# Nanobody substitutions against a stress-response A/B barrel protein

The target is a stress-response A/B barrel domain-containing protein from Litoribrevibacter.

Target sequence: MKKLMLILVMSCFGAGCANWPEASNQALNQTSVERAPKEEMKGRVQHVVLIWFKSDVSEQYIKKVTDETKQLTHIPGVITVNAGQAIPSDRPMVDDSFDLGVTMTFDSVADMKAYVNHPEHKAFLKRYIMGKVEKLSIFDFQ

Starting nanobody, numbered sequentially along the chain: QVQLVETGGGLVQPGGSLRLSCTASGFTSHHNFMTWYRQAPGKQRELVAVIFLDSDVTNYTDSVRGRFTISRDNTKNMVYLQMNSLKPEDTAVYYCNVSGSDSWGQGTQVTVSS

In silico complex, binder last:
């Protein structure tokens, strides 16, 4: 229902965009503004890490690292941490080959850089990551 | 399609030093860390040292900690292993590798013998 209304608003008009009044667009904009943008419009940073562990690493170890990753929320400047395993997919465009996905948010690039250099983060890397991981992919955006 | 070239090996007496170099080509900024391994005759390849390419975080296997130092030159895509206080047990072929690569170089022989 929400997608149908958005499609109708977005695709409404060659000449006929007048069929969706500004109130319809304003309601979508107001809903978006009130719900999502209040705090995230300040350029909040999204930090995404995908991890492939070495083949000799157990699933039990990966679950342990997943749980320990969630504790990184205690590092100053970290707003949120989410961590979990890849969801298997039959869609060819979905890369579900990683073992552990991590998302973190920060108020600024400076806060993210402070996190990267924080002693607790470095200790986490030494304890759980270095020597166990085959590959990392890291994506940062705002 | 990563290509790795290890250099700097040789014959050295116990207590001596060597500096190994690894030149990597064909990798991108998505390769996050580089690792030195070694393989002694009849043994499995073992991790020696690792460095994250976008930070100063390093780690070592216990038998080399305090004697070996991994470092890199960001401008030349080169990684080094400074090996001090060498022991006969350090005798091996040394290899470097990058994260996510199945490719291996020829390695460089280190022999520690009186």
């Amino acid at each position: 229902m929400k997608k149908l209304m958005l499609i109708l608003v977005m695709s409404c008009f060659g000449a006929g965009c007048a069929n969706w009044p500004e109130a319809s667009n304003q309601a979508l904009n107001q809903t978006s503004v009130e719900r999502a943008p209040k705090e995230e419009m300040k350029g909040r940073v999204q930090h995404v890490v995908l991890i492939w562990f070495k083949s000799d690493v157990s699933e039990q170890y990966i679950k342990k690292v997943t749980d320990e990753t969630k504790q990184l929320t205690h590092i100053p400047g970290v707003i949120t941490v989410n961590a979990g395993q890849a969801i298997p997919s039959d869609r060819p465009m979905v890369d579900d080959s990683f073992d552990l996905g991590v998302t973190m948010t920060f108020d600024s690039v400076a806060d993210m850089k402070a996190y990267v250099n924080h002693p607790e983060h470095k200790a986490f890397l030494k304890r759980y990551i270095m020597g166990k991981v085959e590959k990392l992919s890291i994506f940062d955006f705002q | 399609q990563v290509q790795l070239v290890e250099t700097g090996g040789g014959l050295v007496q116990p207590g001596g030093s060597l500096r190994l170099s690894c030149t990597a080509s064909g990798f991108t900024s998505h390769h996050n860390f580089m690792t030195w391994y070694r393989q002694a005759p009849g043994k499995q390849r073992e991790l020696v040292a690792v460095i994250f390419l976008d930070s100063d975080v390093t780690n070592y296997t216990d038998s080399v900690r305090g004697r070996f130092t991994i470092s890199r030159d960001n401008t030349k895509n080169m990684v080094y292993l400074q090996m001090n206080s060498l022991k006969p047990e350090d005798t091996a072929v040394y290899y470097c590798n990058v994260s996510g690569s199945d490719s291996w170089g020829q390695g460089t022989q280190v022999t520690v013998s009186s």

All structures and binding outcomes here come from computation, not measurement.

## Round 1: N32D

N32D is predicted to weaken binding sharply. In CDR1, Asn32 rests against target Leu136 and hydrogen-bonds to its backbone, whereas the aspartate variant cannot be placed reliably. Aspartate's charge and lack of a side-chain donor may suit this strand poorly. The starting design remains the incumbent.

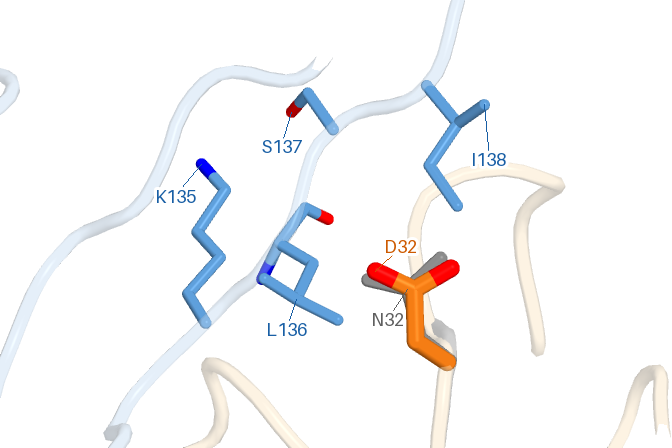
N32D laid onto the earlier pose near target Leu136, with the old side chain gray, the new one orange and target residues blue. The close-ups each come from a single predicted structure, whose polar contacts are dashed; the text counts only contacts that most of the models share.

## Round 2: V50A and S99L

With V50A and S99L, predicted affinity falls steeply. Val50 in CDR2 lies against target Met130, while Ser99 in CDR3 only grazes target Glu134 and Lys135. No dependable complex emerges, and this round cannot separate lost nonpolar contact from added bulk. Both are discarded.

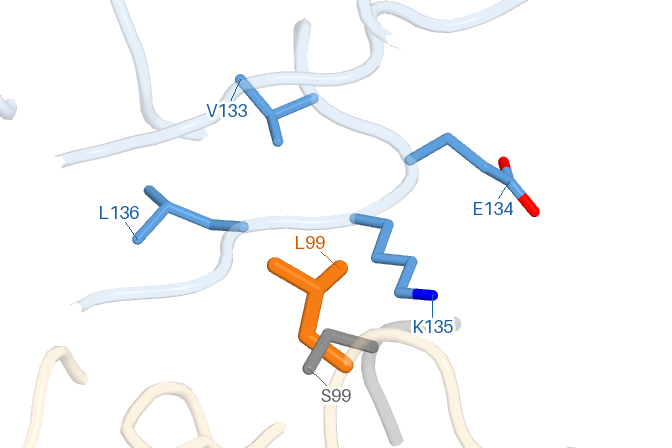
S99L beside target Val133, Glu134, Lys135 and Leu136.

## Round 3: V50E

V50E is predicted to strengthen binding. Glutamate keeps valine's contact with target Met130 and adds a hydrogen bond to the target's Gly131 backbone, plausibly through its longer reach and polar tip. The backbone of binder Thr58 also gains a hydrogen bond to target Lys126, although those from binder Tyr37 to target Lys54 and binder Gly100 to target Glu134 disappear. This variant becomes the incumbent.

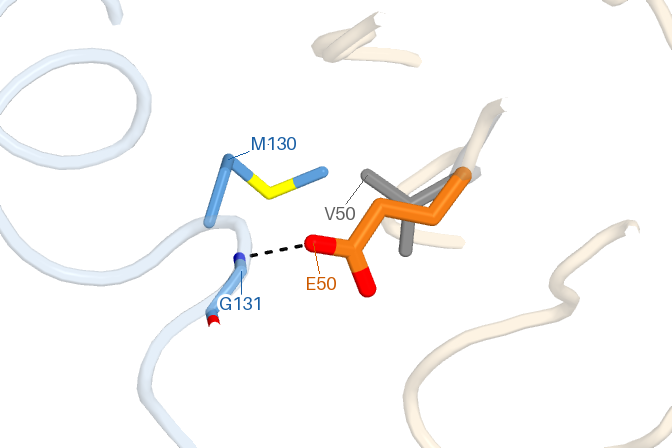
V50E with target Met130 and Gly131.

## Round 4: N32R

Predicted affinity falls with N32R. Arginine lies against target Leu136 and Ile138 but loses asparagine's hydrogen bond to the Leu136 backbone. A long, charged side chain seems a poor exchange beside these nonpolar residues, and Asn32 stays.

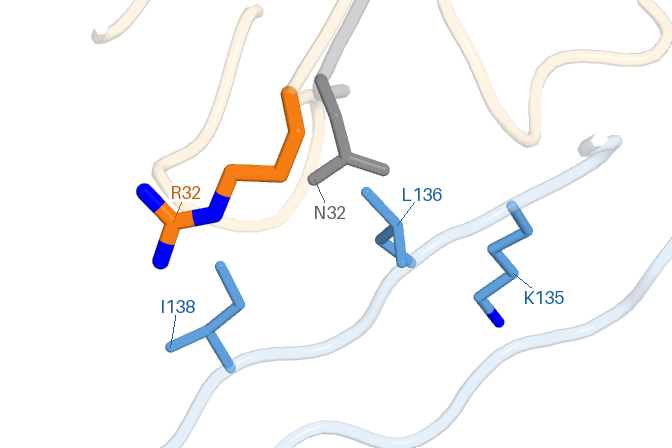
N32R near target Lys135, Leu136 and Ile138.

## Round 5: I51F and V57G

Together, I51F and V57G are predicted to diminish binding greatly, and neither is kept. In CDR2, Ile51 only brushes target Met130, but Val57 nestles among target Lys122, Leu125, Lys126 and Met130. The variant has no trustworthy placement. Removing the valine side chain is a likely cause, though the larger Phe51 may contribute.

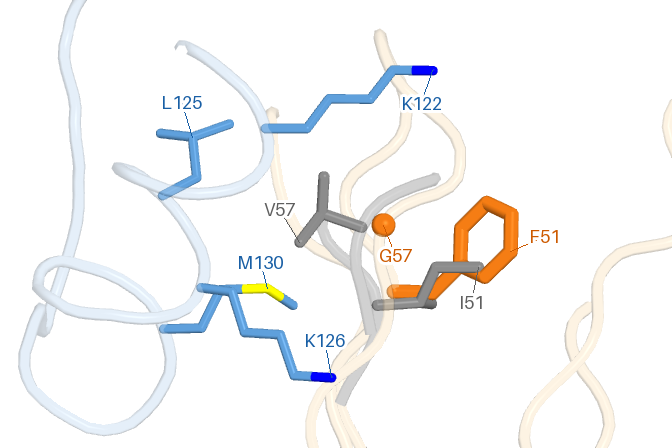
V57G and I51F with target Lys122, Leu125, Lys126 and Met130.

## Round 6: T58Q

T58Q leaves predicted affinity essentially unchanged. CDR2's Thr58 hydrogen-bonds through its backbone to target Lys126, whereas glutamine merely skims Lys126 and Met130. The backbone bond between binder Gly100 and target Glu134 returns, perhaps compensating. The incumbent stands.

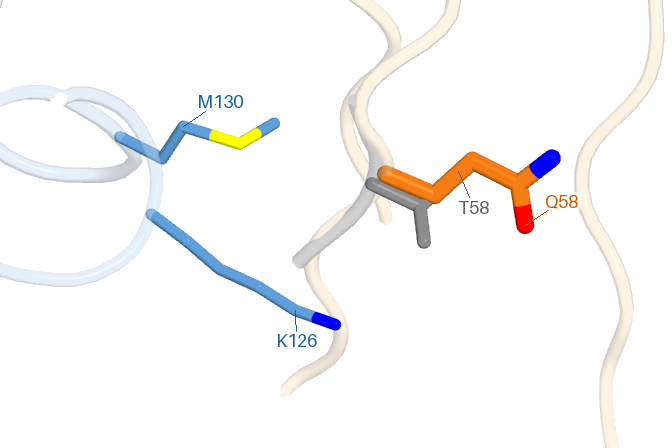
T58Q beside target Lys126 and Met130.

## Round 7: F33K and S99A

A large drop in predicted affinity follows F33K with S99A. CDR1's Phe33 covers target Met130 and Val133, while binder Ser99 hardly reaches target Glu134. The variant yields no credible complex. Putting a charge on that nonpolar patch is the likelier problem, but it is not tested alone. Both are dropped.

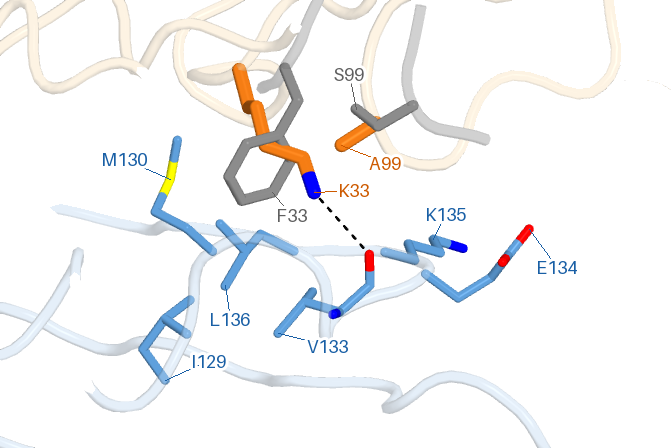
F33K and S99A near target Met130, Val133 and Glu134.

## Round 8: F33L and D54L

F33L with D54L is predicted to weaken binding. Leu33 only grazes target Met130 and Val133, suggesting that it is too small to replace the ring. In CDR2, Asp54 brushes target Val116, and leucine adds just a faint touch of target Asn117. Binder His30, Asn32 and Phe52 gain contacts with target Ser137, Ile138 and Ile129, respectively, yet the incumbent holds.

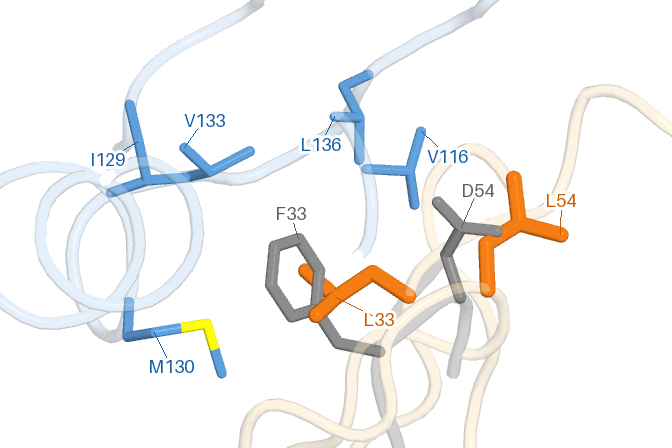
F33L and D54L with target Val116, Met130 and Val133.

## Round 9: E50A

E50A is predicted to diminish binding, so Glu50 stays. Alanine scarcely reaches target Met130 and loses the hydrogen bond to target Gly131. Binder Thr58 also lets go of target Lys126. Because Ala50 alone still gives a modelled complex, S99L probably contributed to the collapse in round 2.

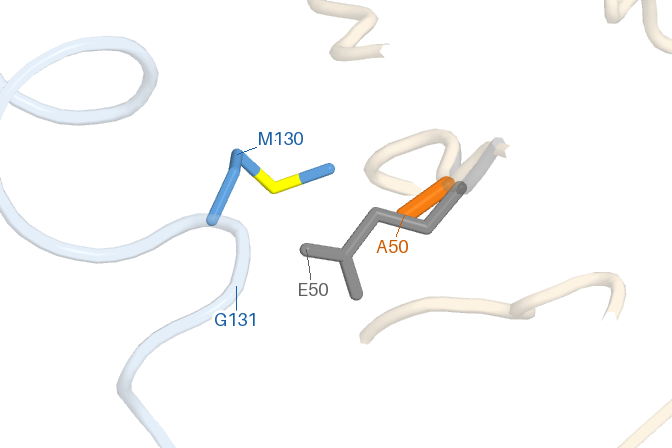
E50A beside target Met130 and Gly131.

## Round 10: D54S

With D54S, predicted affinity falls. Aspartate makes only glancing contact with target Val116, and serine does likewise with Val116 and Asn117, so the contacts do not explain the loss. Asp54 is retained.

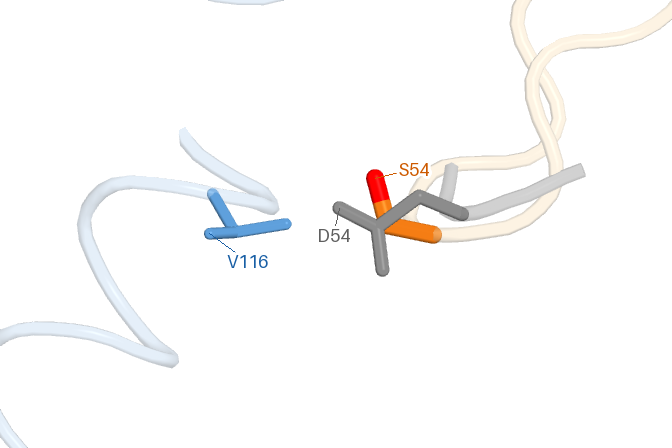
D54S next to target Val116.

## Round 11: V57K

V57K is predicted to weaken binding severely and is set aside. Valine fits against target Leu125 and Met130, flanked by target Lys122 and Lys126, while the lysine variant finds no reliable position. Crowding and like-charge repulsion are plausible causes. Together with round 5, this suggests a need for a compact nonpolar side chain.

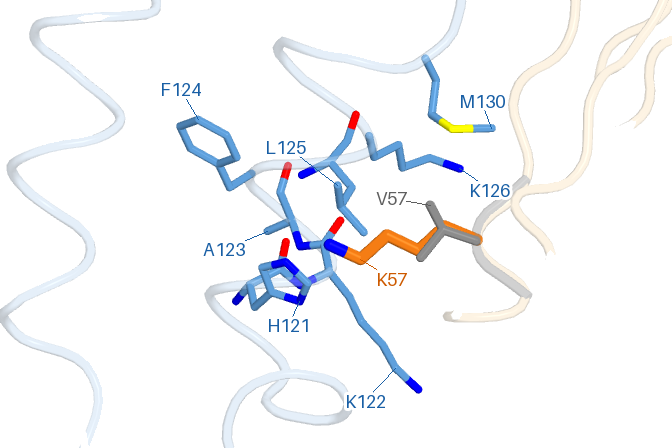
V57K laid onto the earlier pose, near target Lys122, Leu125, Lys126 and Met130.

## Round 12: F52L and G100A

F52L and G100A together are predicted to boost binding. CDR2's Phe52 contacts target Leu125, Met130 and Leu136, and leucine keeps Leu125 and Met130 but not Leu136. CDR3's position 100 only grazes target Glu134 before and after. These contacts do not account for the gain, and neither substitution can take sole credit. Both enter the new incumbent.

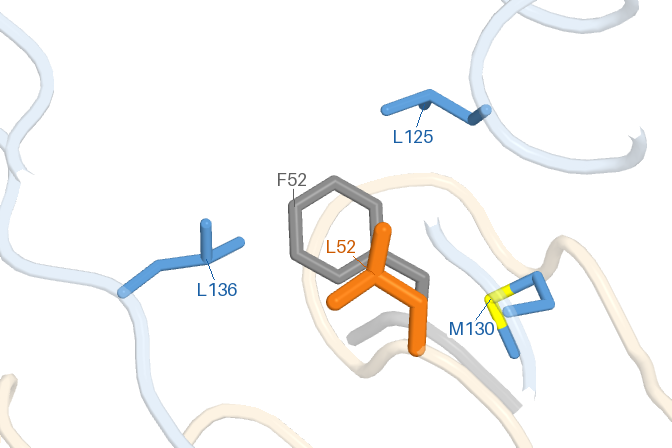
F52L with target Leu125, Met130 and Leu136.

## Round 13: S55N

Predicted affinity rises with S55N. In CDR2, Ser55 merely skims target Lys122 and Leu125. Asparagine hydrogen-bonds to the target's Val116 backbone, lies against Lys122 and bonds to that lysine through its own backbone. The longer polar side chain apparently anchors the loop to this helical region, although binder Leu52 loses contact with target Leu125. Asn55 is carried forward.

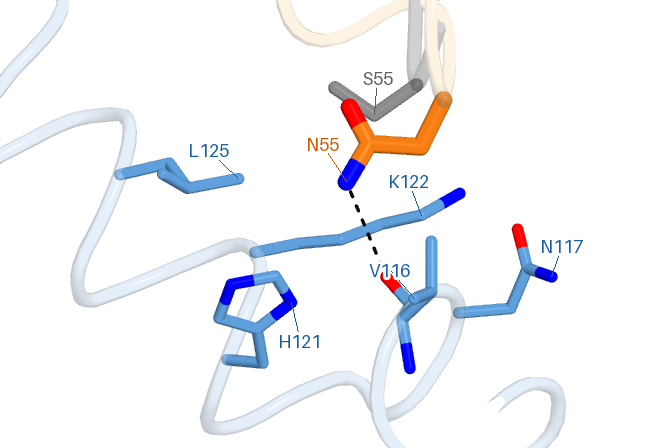
S55N among target Val116, Asn117, His121, Lys122 and Leu125.

## Round 14: N32Q and N59L

N32Q with N59L makes little difference to predicted affinity. Gln32 still contacts target Leu136 but lacks the hydrogen bond, and CDR2's Leu59 meets target Met130 as asparagine does. Possibly offsetting the loss, binder Phe33 reaches target Leu136, binder Leu52 regains target Leu125, and binder Ala100 forms a backbone bond with target Glu134. The incumbent is unchanged.

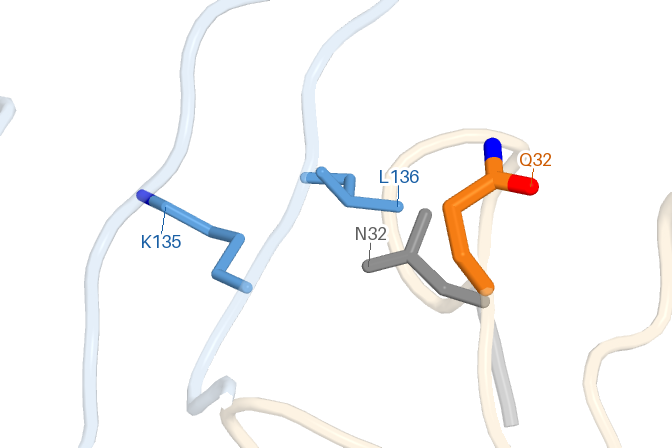
N32Q beside target Lys135 and Leu136.

## Round 15: E50G and L52I

E50G with L52I is predicted to diminish binding, and neither is adopted. Gly50 loses the hydrogen bond to target Gly131 and hardly meets target Met130, echoing Ala50. Ile52 keeps Met130 and adds target Leu125.

Elsewhere, binder Phe33 trades Met130 for target Ile129 and Leu136, and binder Tyr37 bonds to target Lys54 again. Binder Asn55 loses its backbone bond to target Lys122, and binder Val57 leaves Leu125. Removing glutamate is the likelier cause of the decline.

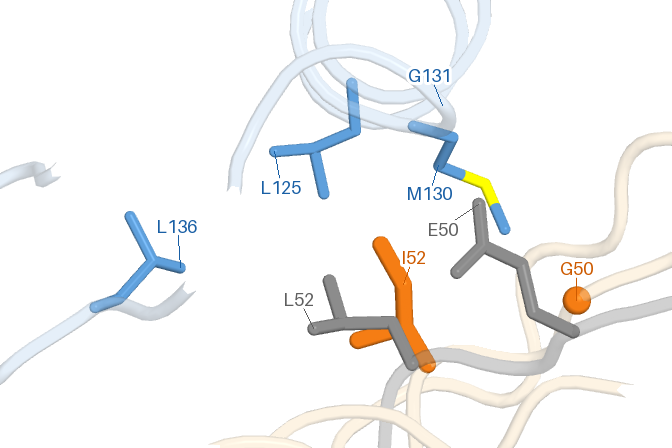
L52I and E50G with target Leu125, Met130, Gly131 and Leu136.

## Round 16: E50Y and N55F

Predicted affinity falls sharply with E50Y and N55F. Bulky rings replace the side chains that hydrogen-bond to the target's Gly131 and Val116 backbones, and no convincing complex results. Crowding or lost bonds at either site could be responsible. Both are rejected.

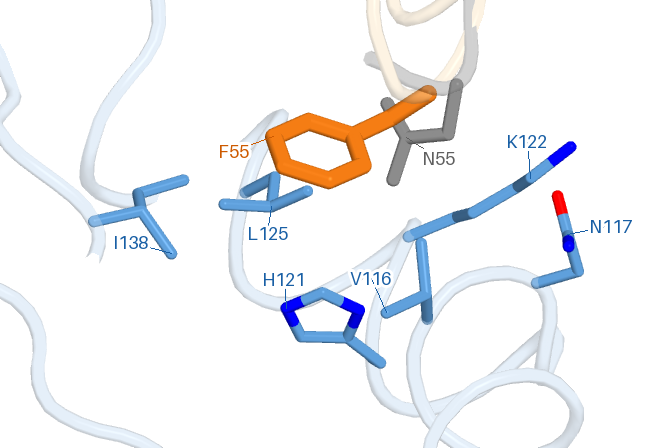
N55F laid onto the earlier pose, near target Val116, Asn117, His121 and Lys122.

## What this target wants from a binder

The best design is the incumbent from round 13, carrying V50E, F52L, S55N and G100A. It is predicted to bind far more strongly than the starting nanobody, with moderate confidence in the modelled interface.

Final sequence: QVQLVETGGGLVQPGGSLRLSCTASGFTSHHNFMTWYRQAPGKQRELVAEILLDNDVTNYTDSVRGRFTISRDNTKNMVYLQMNSLKPEDTAVYYCNVSASDSWGQGTQVTVSS

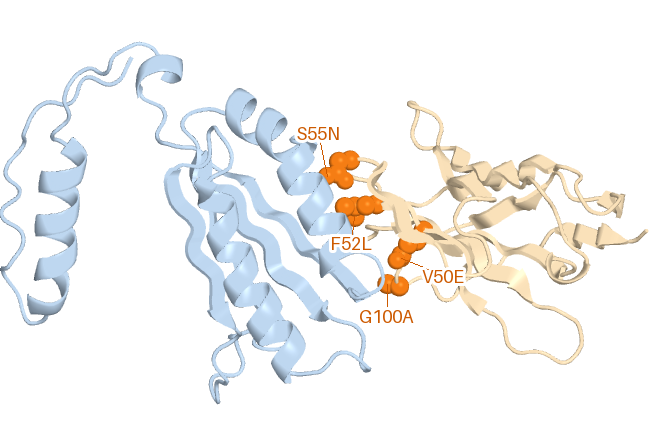
The final complex, with the target pale blue, the binder pale orange and side chains that differ from the start as orange spheres.

The predictions favor an interface carried mainly by CDR2 and centred on target Met130. Around that residue, the binder appears best served by aromatic Phe33, compact nonpolar Val57 and leucine at 52, the last supported only in combination with Ala100. Binder Asn59 also meets Met130, and leucine seems tolerated there alongside Gln32.

The predictions also favor polar side chains that reach the target's backbone: Glu50 to Gly131, Asn55 to Val116 and Asn32 to Leu136. A neutral amide seems preferable at binder position 32, though its hydrogen bond may be dispensable. Binder Thr58 bonds to target Lys126 through its backbone but can give way to glutamine, while binder Asp54 is preferred for reasons the contacts leave unclear.

In the binder, the predictions argue against charge at 32, lysine at 57, very small residues at 50 and serine at 54. Paired substitutions also cast doubt on lysine or leucine at 33, glycine at 57, leucine at 99 and aromatic rings at 50 and 55.